Target, a bacterial RNA helicase (possibly a single domain of it): MKPNDVAAWMLALIEREGCLYQDDVVDYLVKQDAEELLRENADGNLVVGTQVLTAFRKLTESDVVWVKPDRYWRFRVAEDEPGREARG

Starting binder, a nanobody numbered sequentially along its chain: EVQLVESGGGLVQPGGSLTLSCAASGFTVSSYYMAWYRQAPGKKRELVAGITISGRTFYMDSVKGRFTISRDNAKNSVYLQMNSLRAEDTAVYYCAALTGRPSPEPDYWGQGTLVTVSS

A model of the two together, with the target as the first chain:
Amino acid sequence: MKPNDVAAWMLALIEREGCLYQDDVVDYLVKQDAEELLRENADGNLVVGTQVLTAFRKLTESDVVWVKPDRYWRFRVAEDEPGREARG
Amino acid sequence: EVQLVESGGGLVQPGGSLTLSCAASGFTVSSYYMAWYRQAPGKKRELVAGITISGRTFYMDSVKGRFTISRDNAKNSVYLQMNSLRAEDTAVYYCAALTGRPSPEPDYWGQGTLVTVSS
């Protein structure tokens, strides 16, 4: 399973469902035996790995924001601050 | 009050064309991810096409090359141009504005317009 394939799958989910939680991507990659695409953060928790995130950022450009407090991605709305992160 | 009002549905022969319109009030169409969904009898509602605030468009595979979503900010409207229509395109088509925020944030939906493709 390649990073670009995961990025396309993530975007397709956001298109269909409206949002995508990081924990659901992690669970998917574990179930696909693709743990090489995961990494541990400083707290020891599994998160989406850098290769997938880089591919996802390239694919989505400014159209998708990371909602940091709730750990999910969604499409940008006009009220969002500039940049790739949103507070809610 | 937010409203989305679809129009342009009707009966058309296979191979024909229709243009669906979605007029929005209570918000600006360029501020949200705008999408067309459809629901055929006995099937789940499915995404047909979407347009982001930057203007990037998405299509389900079966309509790529035949359908075009567009946005007219001056008229506060979104359109779906449907060409080369097939019987499988028969459905109620809905316009939606998606916030992308999990509950309790509402998404906004129109009431739908019926497209029937039949000989």

All structures and binding effects described here are computed predictions, not measurements.

Q: Is R to N at position 101 of the binder a gain, a loss or a wash?

A: A predicted loss, so the starting design remains the incumbent, the best design so far. In CDR3, R101 forms a salt bridge with target E79 and rests against target R74 and G88, despite sharing a positive charge with R74. Asparagine is short and neutral and cannot make that bridge. The variant has no reliable placement on the target, so this explanation rests on the old contacts alone.

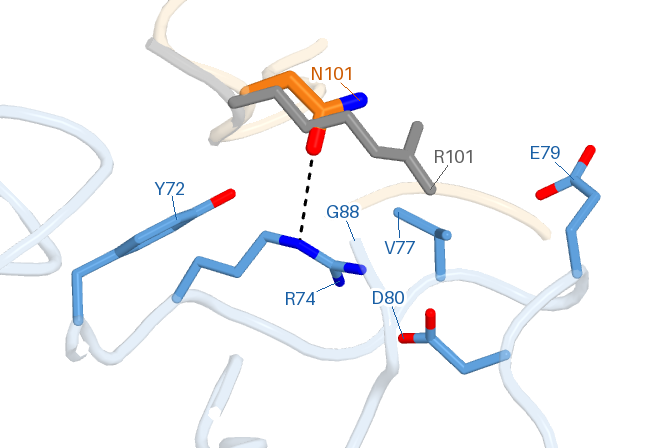
R to N at position 101, with the old side chain gray, the new one orange, and target Y72, R74, V77, E79, D80 and G88 blue. The close-ups each come from a single predicted structure, whose polar contacts are dashed; the discussion ignores those that don't recur across predictions.

Q: Does S to G at position 103 impair binding to the target?

A: Yes, predicted binding is impaired, and serine stays. This CDR3 residue has no consistent target contact, and glycine only grazes target W9 and Y28. The binder shifts, however, parting its I53 from target V77 and its F58 from target F75. Glycine gives a backbone extra freedom, which may unsettle the loop.

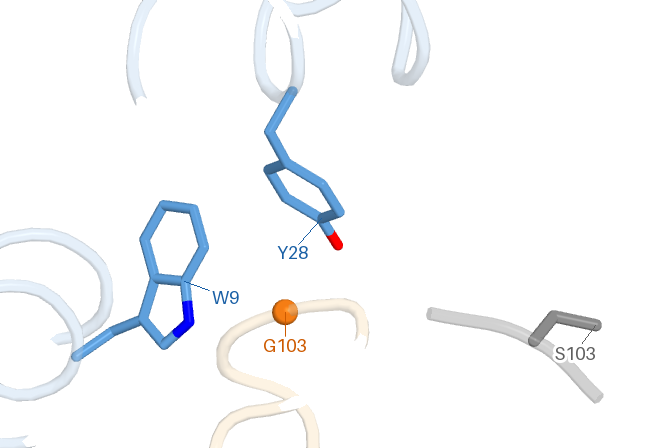
S to G at position 103 with target W9 and Y28, the old binder overlaid on the new pose.

Q: Is binding preserved, improved or reduced following R to H at position 101?

A: Reduced in the prediction, leaving the incumbent as it is. Histidine merely brushes target Y72, R74 and G88, and the salt bridge to target E79 is gone. Like asparagine, it is shorter than arginine and largely uncharged, which suggests that reach, charge or both matter here.

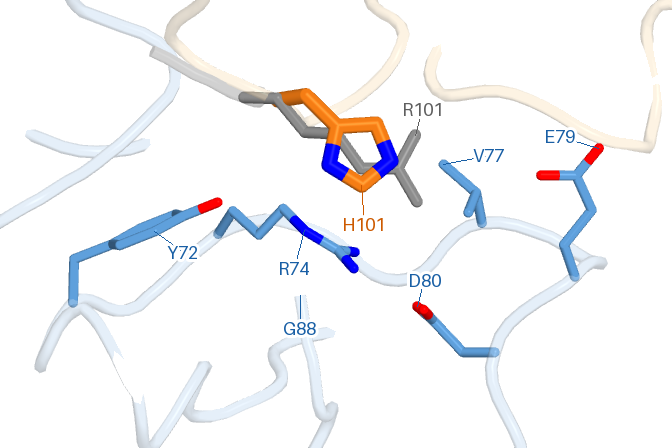
R to H at position 101 with target Y72, R74, V77, E79, D80 and G88.

Q: Does I to D at position 53 make a weaker or stronger partner for the target?

A: Far weaker, as modelled, and the edit is dropped. In CDR2, I53 lies against target R76 and V77, whereas the aspartate variant settles into no dependable binding arrangement. An acid might look suitable near an arginine, but this spot probably needs a nonpolar surface to cover the valine and the arginine's hydrocarbon stem.

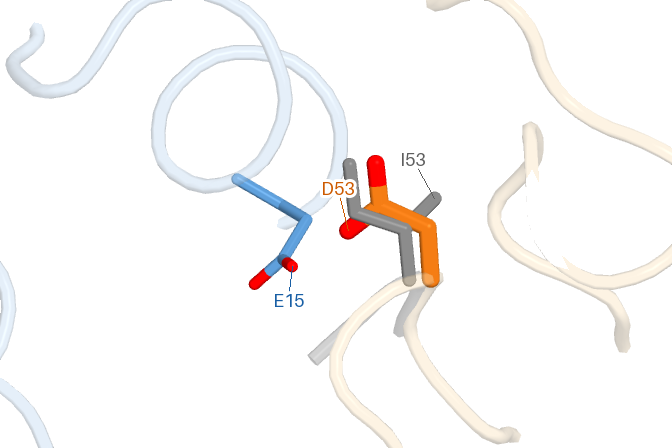
I to D at position 53 with target E15, the old binder overlaid on the new pose.

Q: What's the likely effect of F to N at position 58 together with L to R at position 98?

A: A predicted gain in binding, and both edits enter the incumbent. In CDR2, F58 covers target L11, E15 and F75, while the smaller, polar N58 keeps only E15. In CDR3, L98 has no regular partner, but the longer R98 reaches target G18.

Elsewhere, binder Y32 gains packing and a hydrogen bond with target E79, and binder S54 adds a backbone hydrogen bond to target D63. Binder R101 loses both its contact with the like-charged target R74 and its salt bridge to E79. This trial cannot assign the gain to either edit.

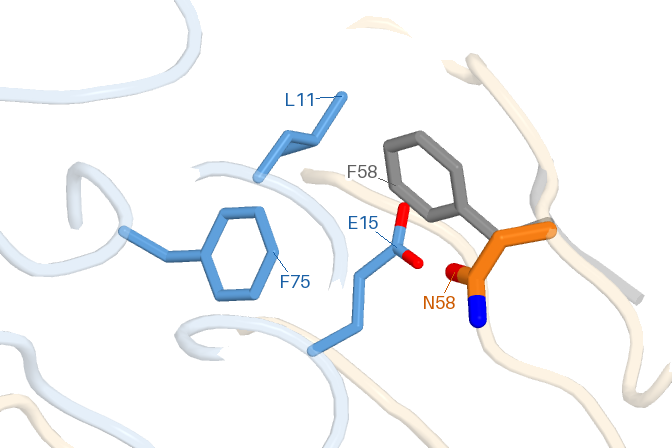
F to N at position 58 with target L11, E15 and F75.

Q: Can I make the edit Y to I at position 33 without expecting to lose binding?

A: Yes, binding is expected to improve, and I33 is carried forward. Both side chains at this CDR1 position sit against target F75, and the compact, nonpolar isoleucine may fit the ring better. The contacts alone do not explain the gain, since binder L47 leaves target E15 and binder T52 loses its hydrogen bond and packing with target D63.

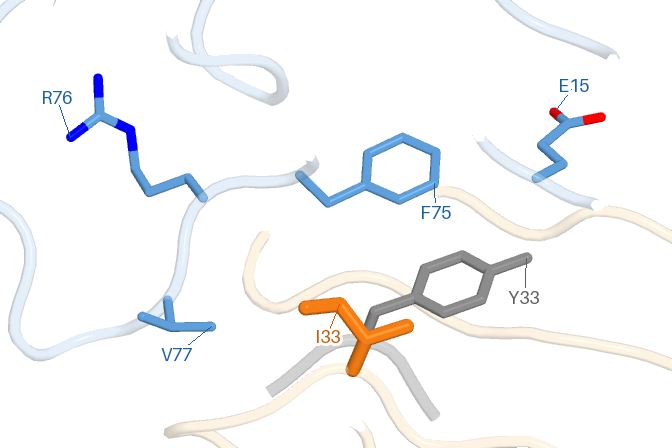
Y to I at position 33 with target E15, F75, R76 and V77.

Q: A quick check on S to I at position 31 plus T to I at position 99: gain, loss or wash?

A: A large predicted loss, so neither edit is kept. In CDR1, I31 retains the backbone-to-backbone hydrogen bond with target A78 and adds packing there. In CDR3, position 99 only skims target V77 before and after. These contacts offer no clear cause, and the two edits cannot be separated.

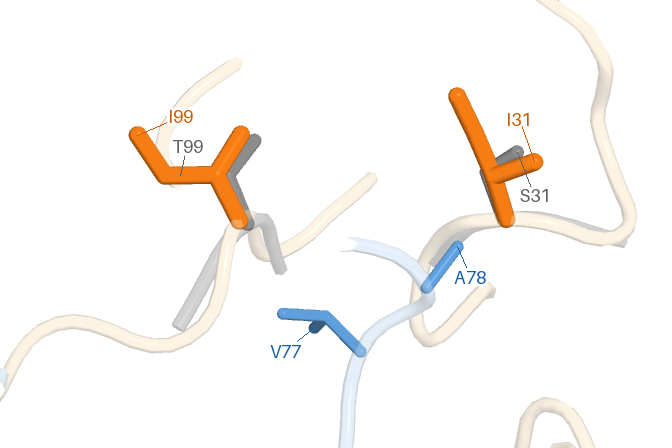
S to I at position 31 and T to I at position 99 with target V77 and A78.

Q: Does G to E at position 100 impair binding?

A: Yes, predicted binding is severely impaired, and the incumbent stands. The backbone of G100 in CDR3 hydrogen-bonds to target R74. Glutamate could in principle pair with that arginine, yet the variant cannot be placed with any certainty. The loop may need glycine's small size or its unusual backbone angles.

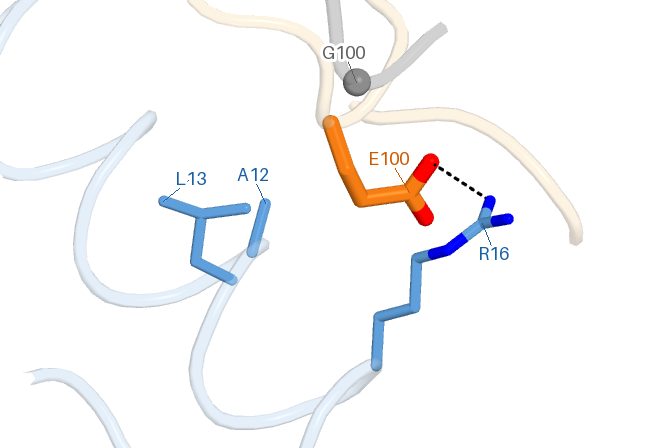
G to E at position 100 with target A12, L13 and R16, the old binder overlaid on the new pose.

Q: Is binding preserved, improved or reduced after I to P at position 53 and S to A at position 54?

A: Greatly reduced, as computed, and both CDR2 edits are discarded. Proline keeps only a faint touch on target R76 and V77, where isoleucine packs. Alanine lacks the hydroxyl of serine, and the hydrogen bond to target D63 disappears. Either loss could be responsible, as could proline's constraint on the backbone.

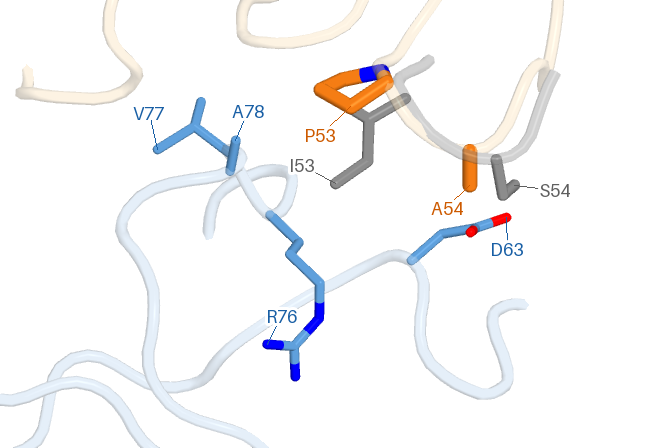
I to P at position 53 and S to A at position 54 with target D63, R76, V77 and A78.

Q: With I to Y at position 33 and R to L at position 98, is the binder a weaker or stronger partner?

A: Weaker, the prediction indicates, so I33 and R98 stay. Both edits restore starting residues. Y33 still meets target F75, but L98 gives up target G18 and just grazes target V77. Binder L47 gains contact with target E15 and R16, and binder T52 recovers its hydrogen bond to target D63. Those gains apparently fail to offset the losses, which include the hydrogen bonds from binder Y32 to target E79 and from binder G100 to target R74.

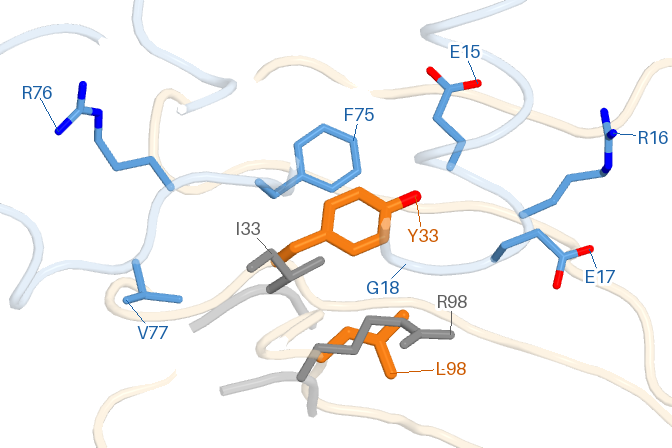
I to Y at position 33 and R to L at position 98 with target E15, R16, E17, G18, F75, R76 and V77.

Q: What's the likely effect of P to I at position 102?

A: A large loss in predicted binding, and proline is retained. In CDR3, P102 nestles against target C19 and Y72. Isoleucine trades that packing for a backbone hydrogen bond to Y72, while binder L47 meets target R16 and binder R101 returns to target R74. Proline's ring probably supplies a fit and a stiffness that nonpolar bulk alone cannot.

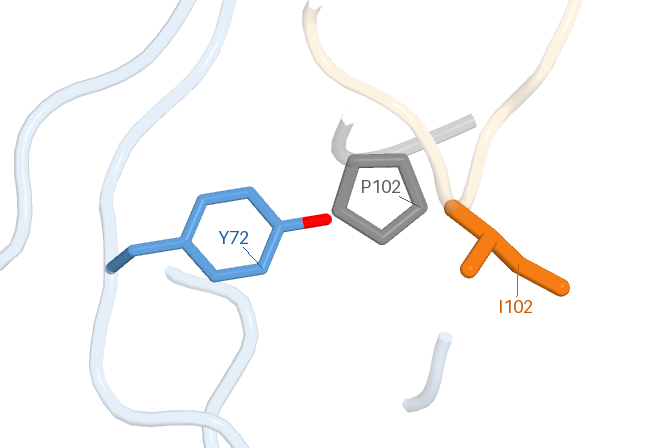
P to I at position 102 with target Y72, the old binder overlaid on the new pose.

Q: Can I introduce S to D at position 31 without expecting binding to suffer?

A: Yes, predicted binding holds about steady, and the incumbent keeps serine. Aspartate preserves the hydrogen bond with target A78 and adds some packing on it. Because the bond joins two backbones, it plausibly depends little on the side chain.

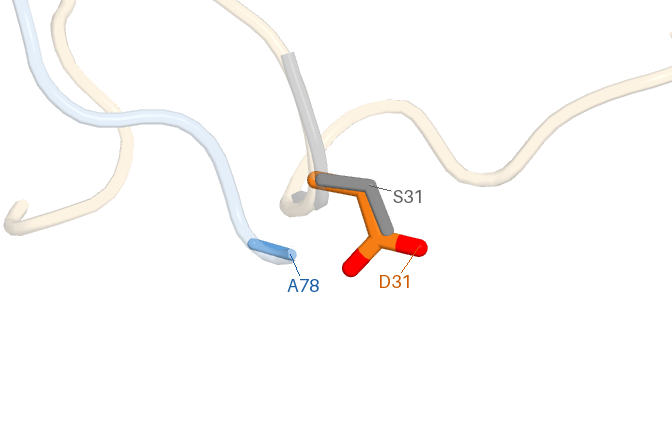
S to D at position 31 with target A78.

Q: Is R to H at position 98 a gain, a loss or a wash?

A: A computed loss, so arginine remains. Histidine loses the contact with target G18 and only brushes target V77, while binder P102 comes away from target C19. This single edit supports a contribution from R98 itself, perhaps through a reach that histidine and leucine both lack.

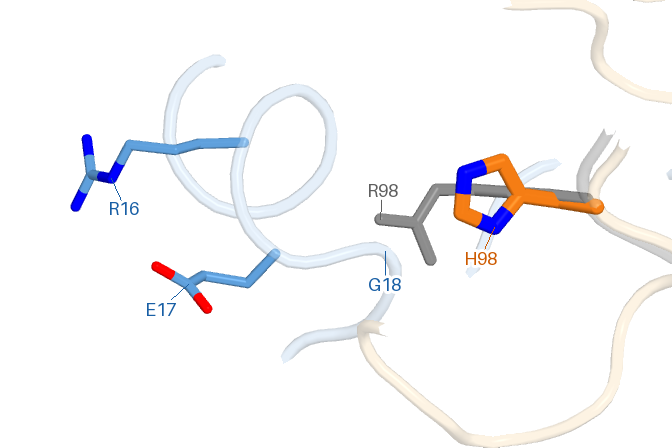
R to H at position 98 with target R16, E17 and G18.

Q: Does T to I at position 52 impair binding to the target?

A: No, it improves predicted binding and joins the incumbent. By this stage T52 in CDR2 rests on target F75 and no longer hydrogen-bonds to target D63. Isoleucine lies against both. It keeps threonine's branched shape while replacing the hydroxyl with a larger nonpolar group, which likely fills the space better.

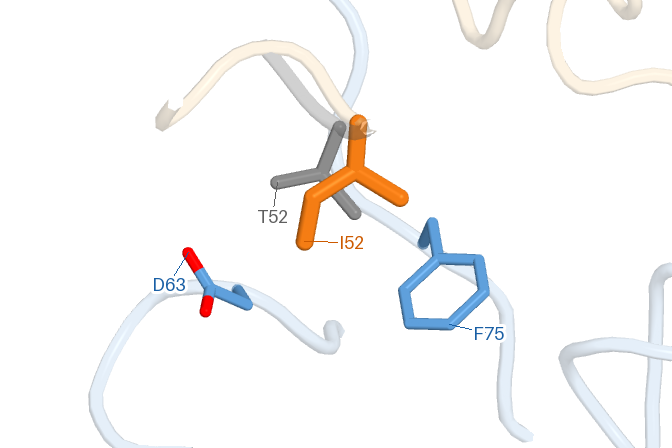
T to I at position 52 with target D63 and F75.

Q: Is binding preserved, improved or reduced following N to P at position 58?

A: Sharply reduced in the prediction, and N58 stays. Both residues contact target E15, and binder R98 even gains a hydrogen bond to the backbone of target E17, so the contacts do not account for the drop. Proline restricts the backbone and lacks an amide hydrogen, which may strain this end of CDR2.

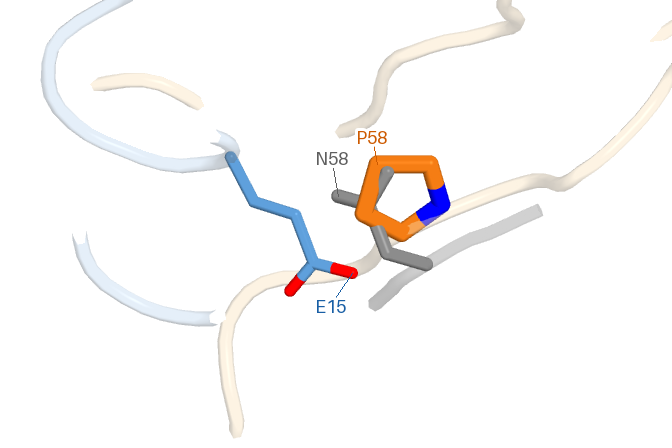
N to P at position 58 with target E15.

Q: Does D to F at position 107 give a weaker or stronger partner for the target?

A: Stronger, as modelled, and the variant becomes the incumbent. Neither residue at this CDR3 position makes lasting contact with the target, so the effect is probably indirect, perhaps through the loop's shape. Binder R98 exchanges its packing on target G18 for a hydrogen bond to the backbone of target E15, and binder R101 moves against the like-charged target R74. Binder Y32 loses its packing with target E79, and binder G100 its hydrogen bond to R74. Which shift matters is unclear.

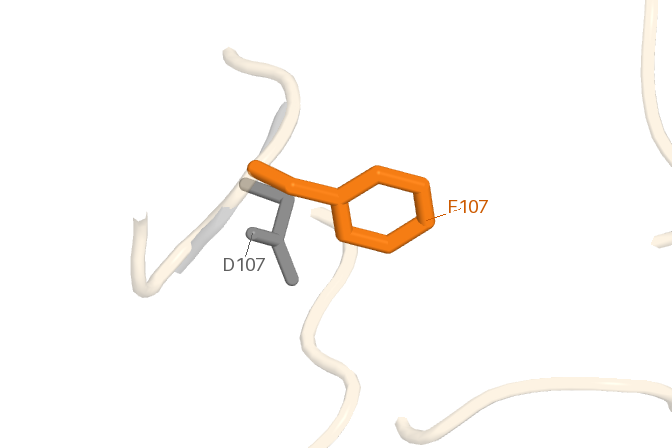
D to F at position 107, with no target residue near enough to draw.

Q: What's the likely effect of S to Y at position 31 combined with Y to V at position 32?

A: No real change is predicted, and neither edit is adopted. Y31 keeps the backbone hydrogen bond with target A78 and also leans on that residue. The small V32 scarcely reaches target V77, which Y32 packs against. A gain and a loss may cancel within CDR1, or both may be minor.

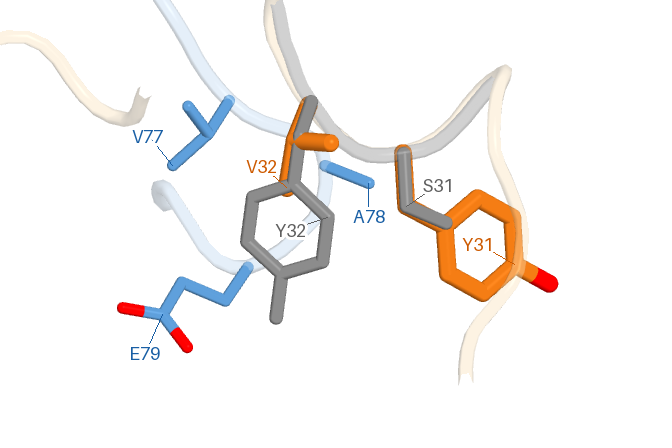
S to Y at position 31 and Y to V at position 32 with target V77, A78 and E79.

Q: Can I make the edit S to F at position 31 without expecting to lose binding?

A: Yes, binding is expected to stay roughly level, and the incumbent is unchanged. Like aspartate, phenylalanine maintains the backbone hydrogen bond and adds packing on target A78. Since an acid and an aromatic ring fare alike, that extra contact seems to be worth little.

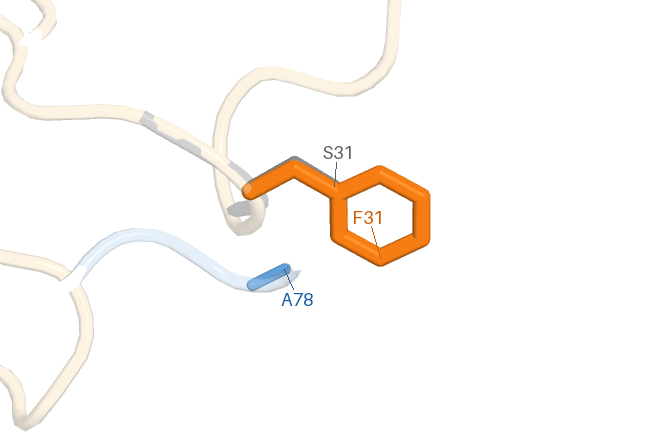
S to F at position 31 with target A78.

Q: A quick check on P to R at position 102: gain, loss or wash?

A: A large predicted loss, so proline stays. Arginine loses target C19 and makes only glancing contact with target Y72. Binder Y32 regains packing with target E79 and binder G100 its hydrogen bond to target R74, without rescuing the design. With both a nonpolar and a charged replacement faring badly, proline's particular shape appears important.

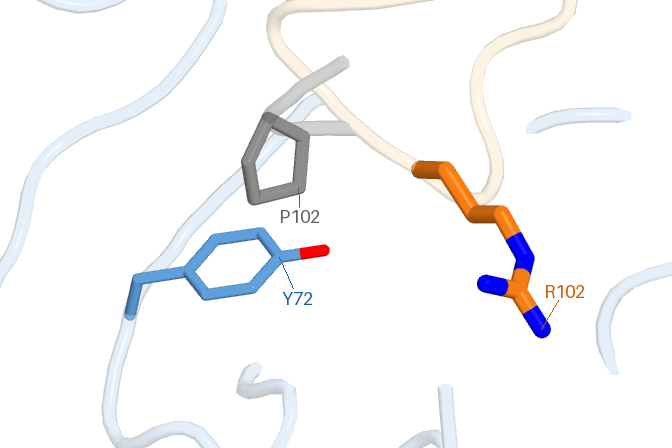
P to R at position 102 with target Y72, the old binder overlaid on the new pose.

The best design overall is predicted to bind far better than the start. It carries Y to I at position 33, T to I at position 52, F to N at position 58, L to R at position 98 and D to F at position 107.

Final sequence: EVQLVESGGGLVQPGGSLTLSCAASGFTVSSYIMAWYRQAPGKKRELVAGIIISGRTNYMDSVKGRFTISRDNAKNSVYLQMNSLRAEDTAVYYCAARTGRPSPEPFYWGQGTLVTVSS

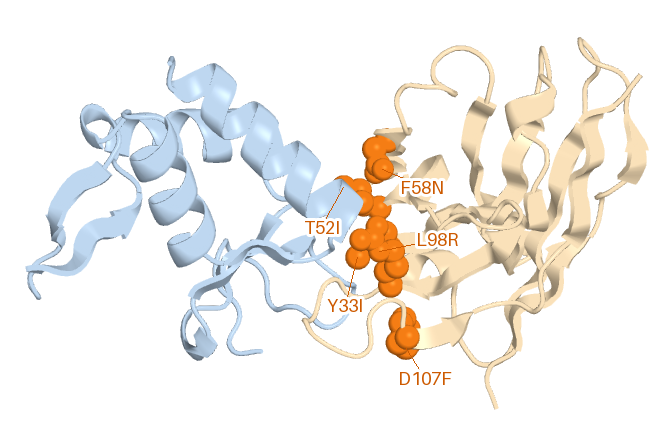
The whole final complex, with the target pale blue, the binder pale orange and the side chains that differ from the start as orange spheres.

Against this target, the predictions favor branched nonpolar side chains at binder positions 33 and 52, on target F75, and at 53, on target R76 and V77. Polar contacts border that patch: binder S54 hydrogen-bonds to target D63, and binder R56, never edited, forms a salt bridge with D63 and a hydrogen bond to the backbone of target L59. Binder N58 sits on target E15, though its own benefit is never isolated.

In the binder's CDR3, they favor long, positive arginines at 98 and 101, reaching the backbone of target E15 and the charge of target E79 respectively, and proline at 102 against target C19 and Y72. Binder G100, S103 and F107 are also preferred, possibly for shaping the loop. Binder position 31 bonds through its backbone and accepts aspartate or phenylalanine without gain.

The predictions argue against an acid at binder position 53 or 100, proline at 58, glycine at 103, shorter side chains at 98 or 101, and replacing P102. They also disfavor P53 with A54 and I31 with I99, each tried only as a pair.